# Substitutions in a minibinder against an RrF2 family regulator

The target was a bacterial RrF2 family transcriptional regulator.

Target sequence: MRLSTRGRYGMRVLLELALNYGKGPISVKEISKKQGLSKGYVEHIIVALQKAGIVKTIRGKEGGCSLAREPAKISVAEALNVLEGPLSPVECIEDIRLCRRVKVCAVRDVWVGLKTTIENFLRSITLADLVKIHREKIGSEQILMYYI

Starting binder sequence: QRYSRREMRELFDEAYAYLIEQLGEDKLRRLLRLGGRDESGRFSSELVDAVERFIDENDLDDEFANAMFKSLDQ

Computed backbone of the complex, before any changes:
Amino acid sequence: MRLSTRGRYGMRVLLELALNYGKGPISVKEISKKQGLSKGYVEHIIVALQKAGIVKTIRGKEGGCSLAREPAKISVAEALNVLEGPLSPVECIEDIRLCRRVKVCAVRDVWVGLKTTIENFLRSITLADLVKIHREKIGSEQILMYYI
Amino acid sequence: QRYSRREMRELFDEAYAYLIEQLGEDKLRRLLRLGGRDESGRFSSELVDAVERFIDENDLDDEFANAMFKSLDQ
């Protein structure tokens, strides 16, 4: 299973919004600059997230984008579902005919179990957790550079 | 940089051929004149979706993806 370009870039946009949460809105231009992404593509992602109620936009010269809820209340599962649609390792095997009429097929049960495991894992991680991980990585990197 | 200058040029040529197939030459030409934007002034969803499909179907990395989308920004 591979995440799409939209999913990967969407999570980077959401990380930037989560990092800035509580500091006022952040512009598409600034997100684009900080993440090194196309401004037009960032705008495209923001529209999708806004339609889903994950992001809100504020008009005006002091406007921009922010998360619509606290980072701790937005799971990675919710975010990826908006960006990717349902995450399923099973789509490439949805054509397996042996599972059409047999609900207890062992192979299908394994794939359903994998899907459930992936969903549960992603549901356990929030945008606040991503912020924490990001800050820990930057902190470690700065410490290493300082002592080198 | 994962791609040489020649490799990047070849990938862009392939991407544009794919976009012509997906959108039609006249529509693509119109969109590119507007910086990939439709009449609303936003990136065309149809163009973005087609670029995403090309990237994902060819398992291209973020270096190519970013270069492709940035080439549409003016």

All structures and binding changes described here were predicted by computation, not observed in experiments.

Step 1. The starting binder, the first template, received Lys70 to Trp and Asp73 to Gly. Lys70, in helix 4, had rested against target Leu37 and Ser38, while Asp73, in the following loop, had hydrogen-bonded to target Ser38 and the backbone of Lys39 and Gly40. The pair weakened predicted binding and was dropped. Trp70 kept the lysine's partners, but Gly73 made no lasting contact, so the lost hydrogen bonds were the likelier cause.

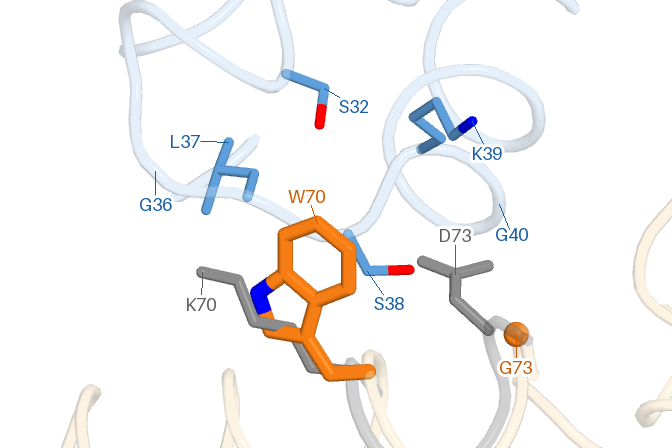
Lys70 to Trp and Asp73 to Gly near target Leu37 through Gly40, with old side chains gray, new ones orange and target residues blue. These views use one predicted model apiece and draw its polar contacts as dashes; some don't hold up in repeat predictions, and the text doesn't count them.

Step 2. The substitution Asp62 to Met, in helix 4, replaced a residue that formed a salt bridge with target Arg8 and contacted target Tyr9. With methionine in place, predicted affinity was about the same, and the template was unchanged. Met62 held on to the tyrosine and lay against target Arg12, so new packing may have offset the lost charge pair.

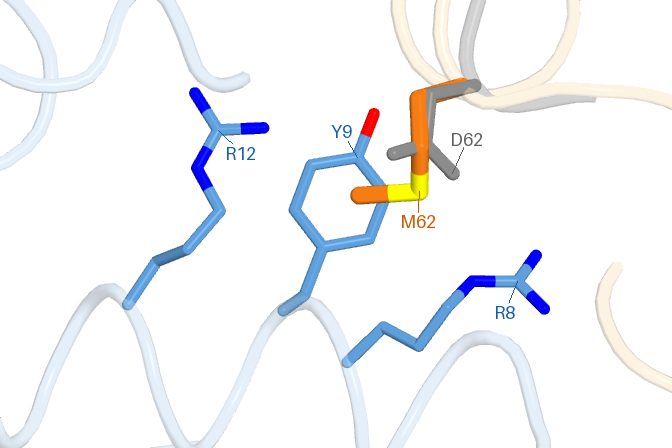
Asp62 to Met beside target Arg8, Tyr9 and Arg12.

Step 3. Asp59 to Glu and Leu60 to Met altered the loop between helices 3 and 4. Asp59 had formed a salt bridge with target Arg2, and Leu60 had grazed target Arg8. Modelled engagement improved, and this variant became the template. Glu59 kept the bridge and added packing against the arginine, while Met60 made no stable target contact. Elsewhere, binder Arg42 replaced binder Arg37 as the partner of target Glu43. Glutamate's longer reach may have helped, but neither substitution was tested alone.

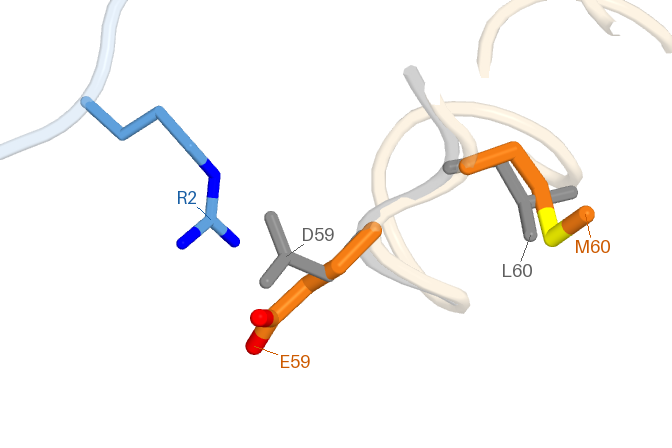
Asp59 to Glu and Leu60 to Met, shown with target Arg2.

Step 4. Phe43 to Tyr, Glu59 to Asp and Ser71 to Thr were made together. The loop residue Phe43 had lain against target Gly40 and Tyr41, Glu59 had paired with target Arg2, and Ser71, in helix 4, had no regular target partner. The combination greatly reduced predicted affinity and was discarded. No reliable bound structure emerged, leaving no contacts to explain the loss.

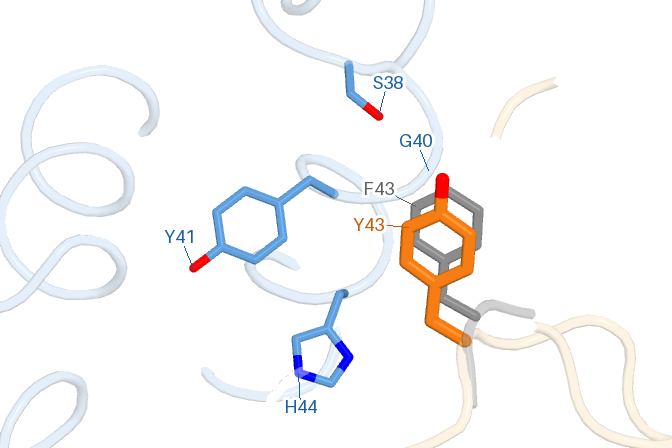
Phe43 to Tyr near target Gly40, Tyr41 and His44.

Step 5. Phe69 to Trp enlarged a helix 4 residue whose ring met target Tyr41 and whose backbone hydrogen-bonded to target Ser38. The change weakened computed binding and was not kept. Trp69 retained both contacts, but binder Asp49 and Glu52 lost their salt bridges to target Arg6. The bulkier ring may have shifted how helix 3 sat on the target.

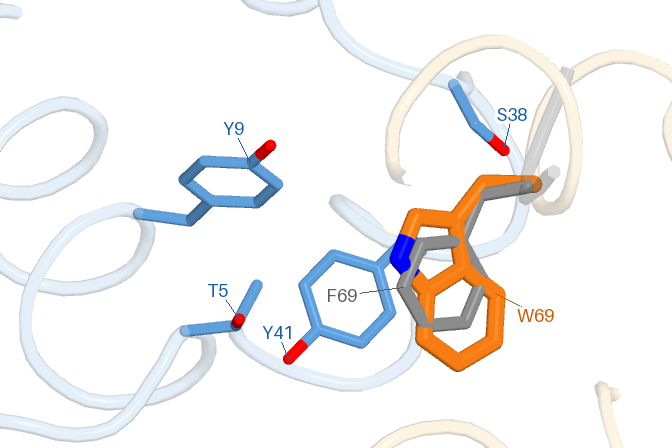
Phe69 to Trp among target Thr5, Tyr9, Ser38 and Tyr41.

Step 6. Phe69 to Tyr added a hydroxyl to the same ring beside target Tyr41. With tyrosine there, expected affinity was far lower, so phenylalanine stayed. The binder could not be placed with confidence. One possibility is that a polar tip was hard to accommodate without disturbing neighboring contacts.

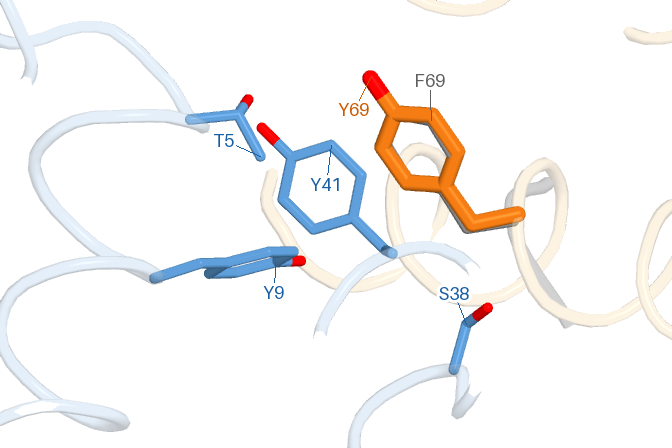
Phe69 to Tyr among target Thr5, Tyr9, Ser38 and Tyr41.

Step 7. Glu52 to Asp and Asp56 to Asn, both in helix 3, were combined with Phe69 to Tyr. Glu52 had bonded to target Arg6 and Tyr41, Asp56 to target Thr5, and the Phe69 backbone to target Ser38. Predicted engagement fell far below that of the template, which was retained. No dependable complex was obtained. Because Tyr69 alone had done the same, the cost of the other two changes remained unknown.

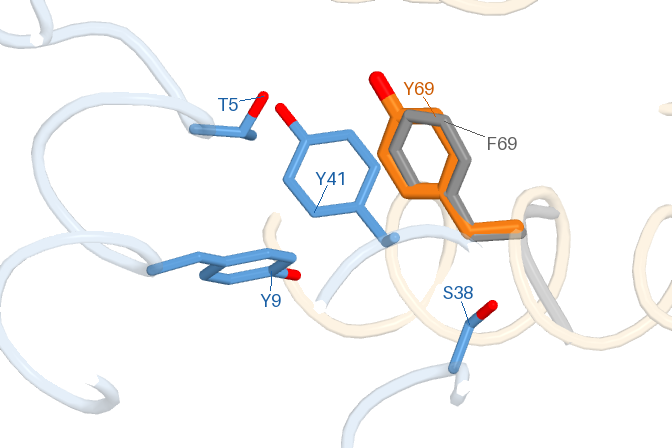
Phe69 to Tyr, one of three substitutions, near target Thr5, Tyr9 and Tyr41.

Step 8. Glu52 to Tyr, Asp62 to Leu and Asp73 to Glu changed three acidic residues. Their respective target partners had been Arg6 and Tyr41, Arg8 and Tyr9, and Ser38 through Gly40. The set sharply reduced computed affinity and was rejected. The bound arrangement was uncertain. Removing two acids that faced arginines while lengthening a third plausibly disturbed too many polar contacts at once.

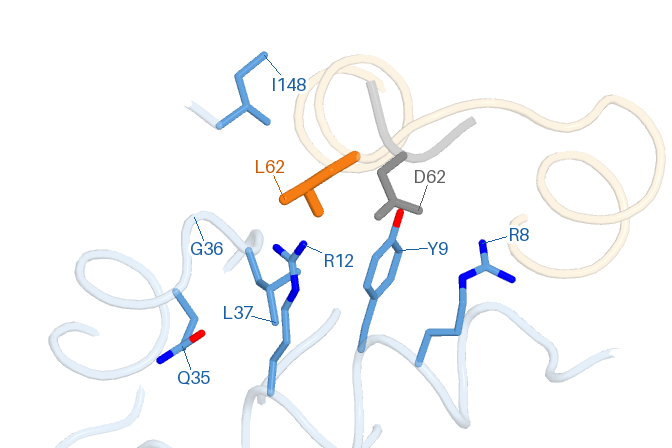
Asp62 to Leu near target Arg8, Tyr9, Arg12 and Leu37.

Step 9. Phe43 to Leu replaced the loop's aromatic ring, which had touched target Gly40 and Tyr41. The substitution improved predicted binding and entered the template. Leu43 touched only the glycine, so the contacts did not explain the gain. A smaller hydrophobic group may have fitted more easily against the target helix, where glycine leaves the backbone exposed.

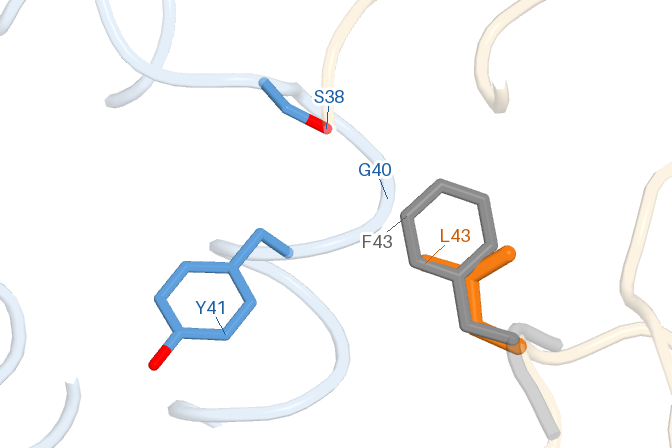
Phe43 to Leu beside target Ser38, Gly40 and Tyr41.

Step 10. Leu43 to Pro was paired with Val48 to Ala in helix 3. Leu43 had covered target Gly40, and Val48 had leaned on target Tyr41 and His44. With both in the sequence, modelled affinity was much lower, and neither was kept. Pro43 reached target Gly40 and Glu43, but Ala48 lost the tyrosine, and binder Arg42 left target Val47. Reduced hydrophobic packing, a loop constrained by proline, or both could have been responsible.

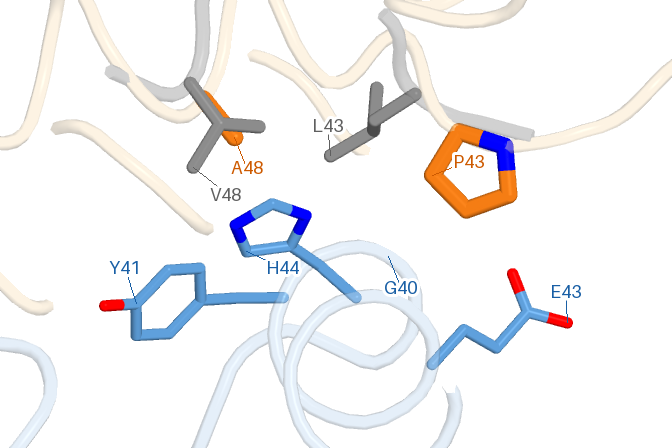
Leu43 to Pro and Val48 to Ala with target Gly40, Tyr41, Glu43 and His44.

Step 11. Leu43 to Val and Phe69 to Tyr changed the side chains facing target Gly40 and Tyr41, respectively. The predicted effect was reduced engagement, and the template stood. Val43 touched target Gly40 and Glu43. Tyr69 settled among target Thr5, Tyr9 and Tyr41 and hydrogen-bonded to the threonine, while binder Asp56 lost its own bonds to that residue. This suggested that the hydroxyl displaced a useful partner, although valine may also have contributed.

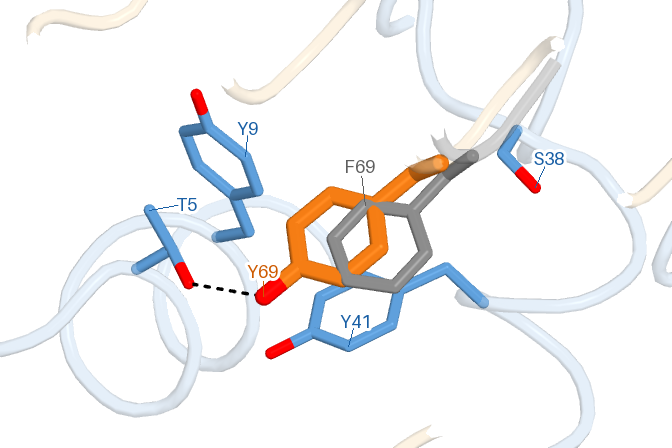
Phe69 to Tyr, one of two substitutions, near target Thr5, Tyr9 and Tyr41.

Step 12. Phe69 to Trp was tried on the template now carrying Leu43, where Phe69 still contacted target Ser38 and Tyr41. The substitution greatly reduced expected affinity and was set aside. Trp69 added packing against target Tyr9, but binder Asp62 lost a hydrogen bond to that tyrosine and binder Ala65 lost contact with it. The bridge from Glu59 to target Arg2 also disappeared. Despite new contacts from binder Asn66, the larger ring again seemed to unsettle the wider interface.

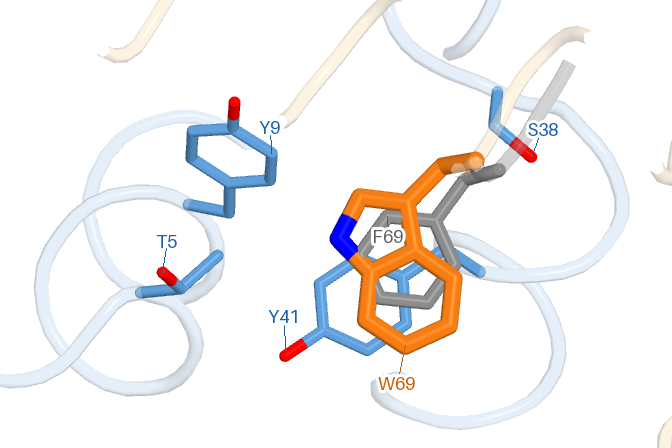
Phe69 to Trp shown with target Thr5, Tyr9, Ser38 and Tyr41.

Step 13. Ile55 to Leu, in helix 3, accompanied Met68 to Phe and Leu72 to Phe, in helix 4. Ile55 had only brushed target Thr5, and the other two had no persistent target contact. Together they improved computed binding, and all three joined the template. Leu55 now packed against the threonine, while neither phenylalanine engaged the target steadily. Leucine's shape may have fitted better, or the rings may have firmed up the binder itself; the effects were not separated.

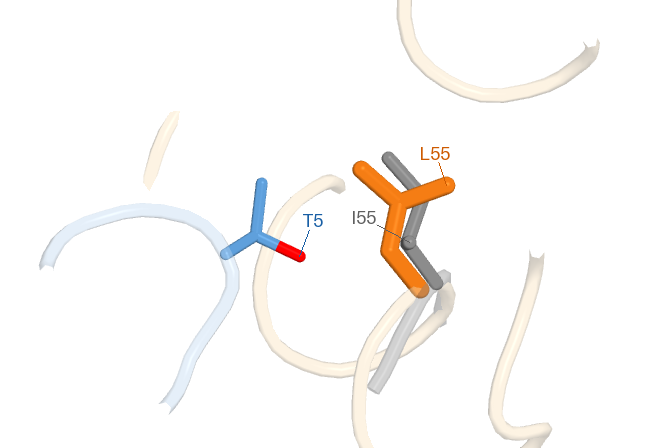
Ile55 to Leu beside target Thr5.

Step 14. Asp62 to Asn and Asp73 to Thr removed two negative charges. Asp62 had by now formed salt bridges with target Arg8 and Arg12, and Asp73 had hydrogen-bonded along target Ser38 through Gly40. With these changes, predicted affinity was far lower, so both aspartates stayed. Asn62 exchanged the bridges for a hydrogen bond to target Arg8, and Thr73 bonded only to target Ser38. Since Met62 had been tolerated earlier, the lost bonds from position 73 to the target backbone were a plausible, though unproven, cause.

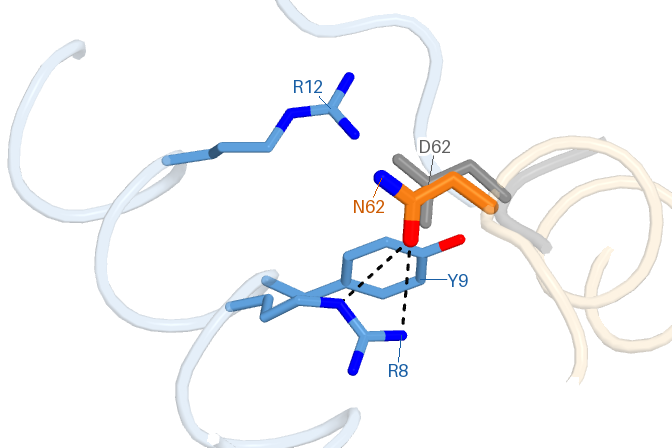
Asp62 to Asn beside target Arg8, Tyr9 and Arg12.

Step 15. Leu43 to Glu and Asp73 to Gly altered two loop residues that converged on target Gly40, with Asp73 also holding target Ser38 and Lys39. Modelled engagement dropped steeply, and the pair was discarded. No trustworthy binding geometry was found. Glycine could not supply the aspartate's side-chain bonds, and a new acid near target Glu43 may have added repulsion.

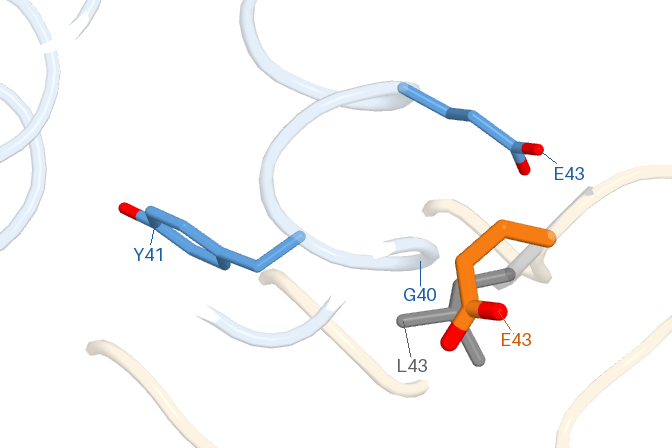
Leu43 to Glu near target Gly40, Tyr41 and Glu43.

Step 16. Phe69 to Asp put a short, charged side chain in place of the ring that met target Tyr41. The substitution severely reduced predicted affinity and was not adopted. The binder's position on the target was unresolved. Aspartate probably gave up the aromatic packing and brought a charge into a site suited to a nonpolar group.

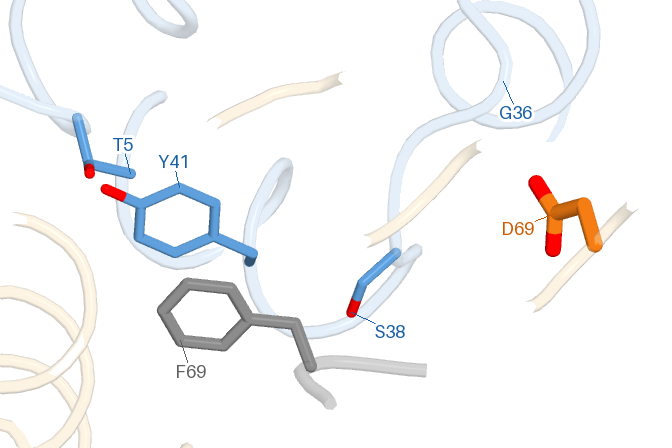
Phe69 to Asp, overlaid on the template's pose, with target Thr5, Gly36, Ser38 and Tyr41.

Step 17. Leu55 to Phe was combined with Lys70 to Arg. Leu55 had rested on target Thr5, while Lys70 had lain along target Leu37 and Ser38 and bonded to the backbone of target Gly36. The pair weakened modelled binding, leaving the template unchanged. Phe55 hardly met the threonine, and Arg70 kept only the serine contact. Both larger side chains appeared to fit less closely, and either could have caused the decline.

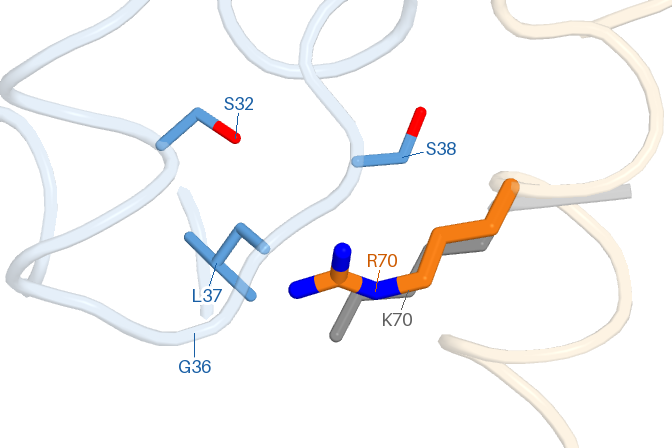
Lys70 to Arg near target Gly36, Leu37 and Ser38.

Step 18. Leu43 to Glu was introduced with Ala65 to Ser and Asn66 to Arg, both in helix 4. Leu43 had contacted target Gly40, Ala65 had sat against target Tyr9, and Asn66 had skimmed target Tyr9, Gly36 and Leu37. With all three present, expected affinity was much lower, and none was kept. Glu43 and Ser65 of the binder preserved the old packing. Arg66 bonded to the backbone of target Gln35 and Gly36 but came close to target Arg12, and binder Asp62 lost its bridge to target Arg8. Repulsion between like charges may have outweighed the added bonds.

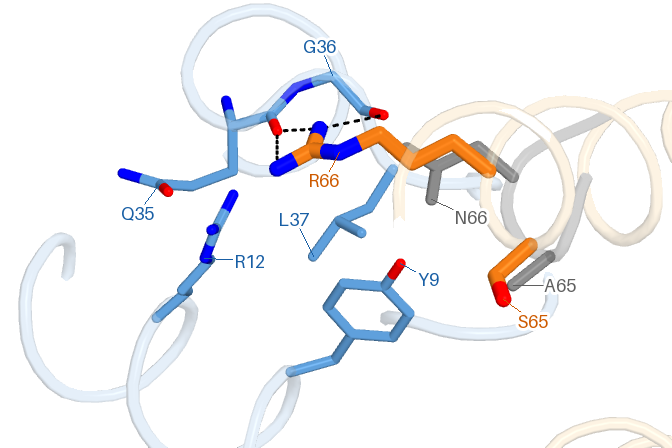
Asn66 to Arg and Ala65 to Ser near target Tyr9, Arg12, Gln35 and Gly36.

The best design overall was the template from step 13, which was predicted to bind far better than the start and gave a confidently modelled interface. It carried Phe43 to Leu, Ile55 to Leu, Asp59 to Glu, Leu60 to Met, Met68 to Phe and Leu72 to Phe.

Final binder sequence: QRYSRREMRELFDEAYAYLIEQLGEDKLRRLLRLGGRDESGRLSSELVDAVERFLDENEMDDEFANAFFKSFDQ

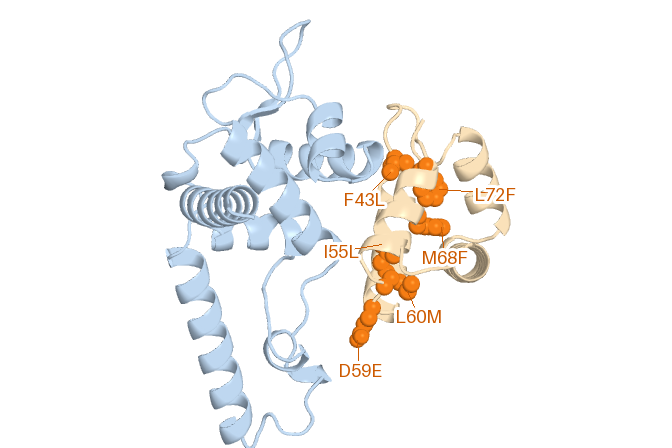
The final complex, with the target pale blue, the binder pale orange and side chains that differ from the start as orange spheres.

The predictions favored a binder that presented acids to the target's basic and polar N-terminal region: Glu59 to target Arg2, Asp56 to target Thr5, Glu52 to target Arg6, and Asp62 to target Arg8 and Arg12, although methionine was tolerated at 62. Along target Gly36 through Gly40, they favored Lys70 and Asp73, both bonded to the target backbone. Every variant lacking Asp73 fared worse, though each carried other changes.

For packing, the predictions favored nonpolar side chains of closely matched size. Single substitutions supported Phe69 against target Tyr41 and Leu43 against target Gly40. Combined substitutions gave weaker support to Val48 at target Tyr41 and His44, Leu55 at target Thr5, and Ala65 at target Tyr9. The clearest thing to avoid was a larger, hydroxylated or acidic residue at binder position 69. Less certainly, the predictions also disfavored proline or glutamate at binder position 43 and a positive charge at 66, next to target Arg12.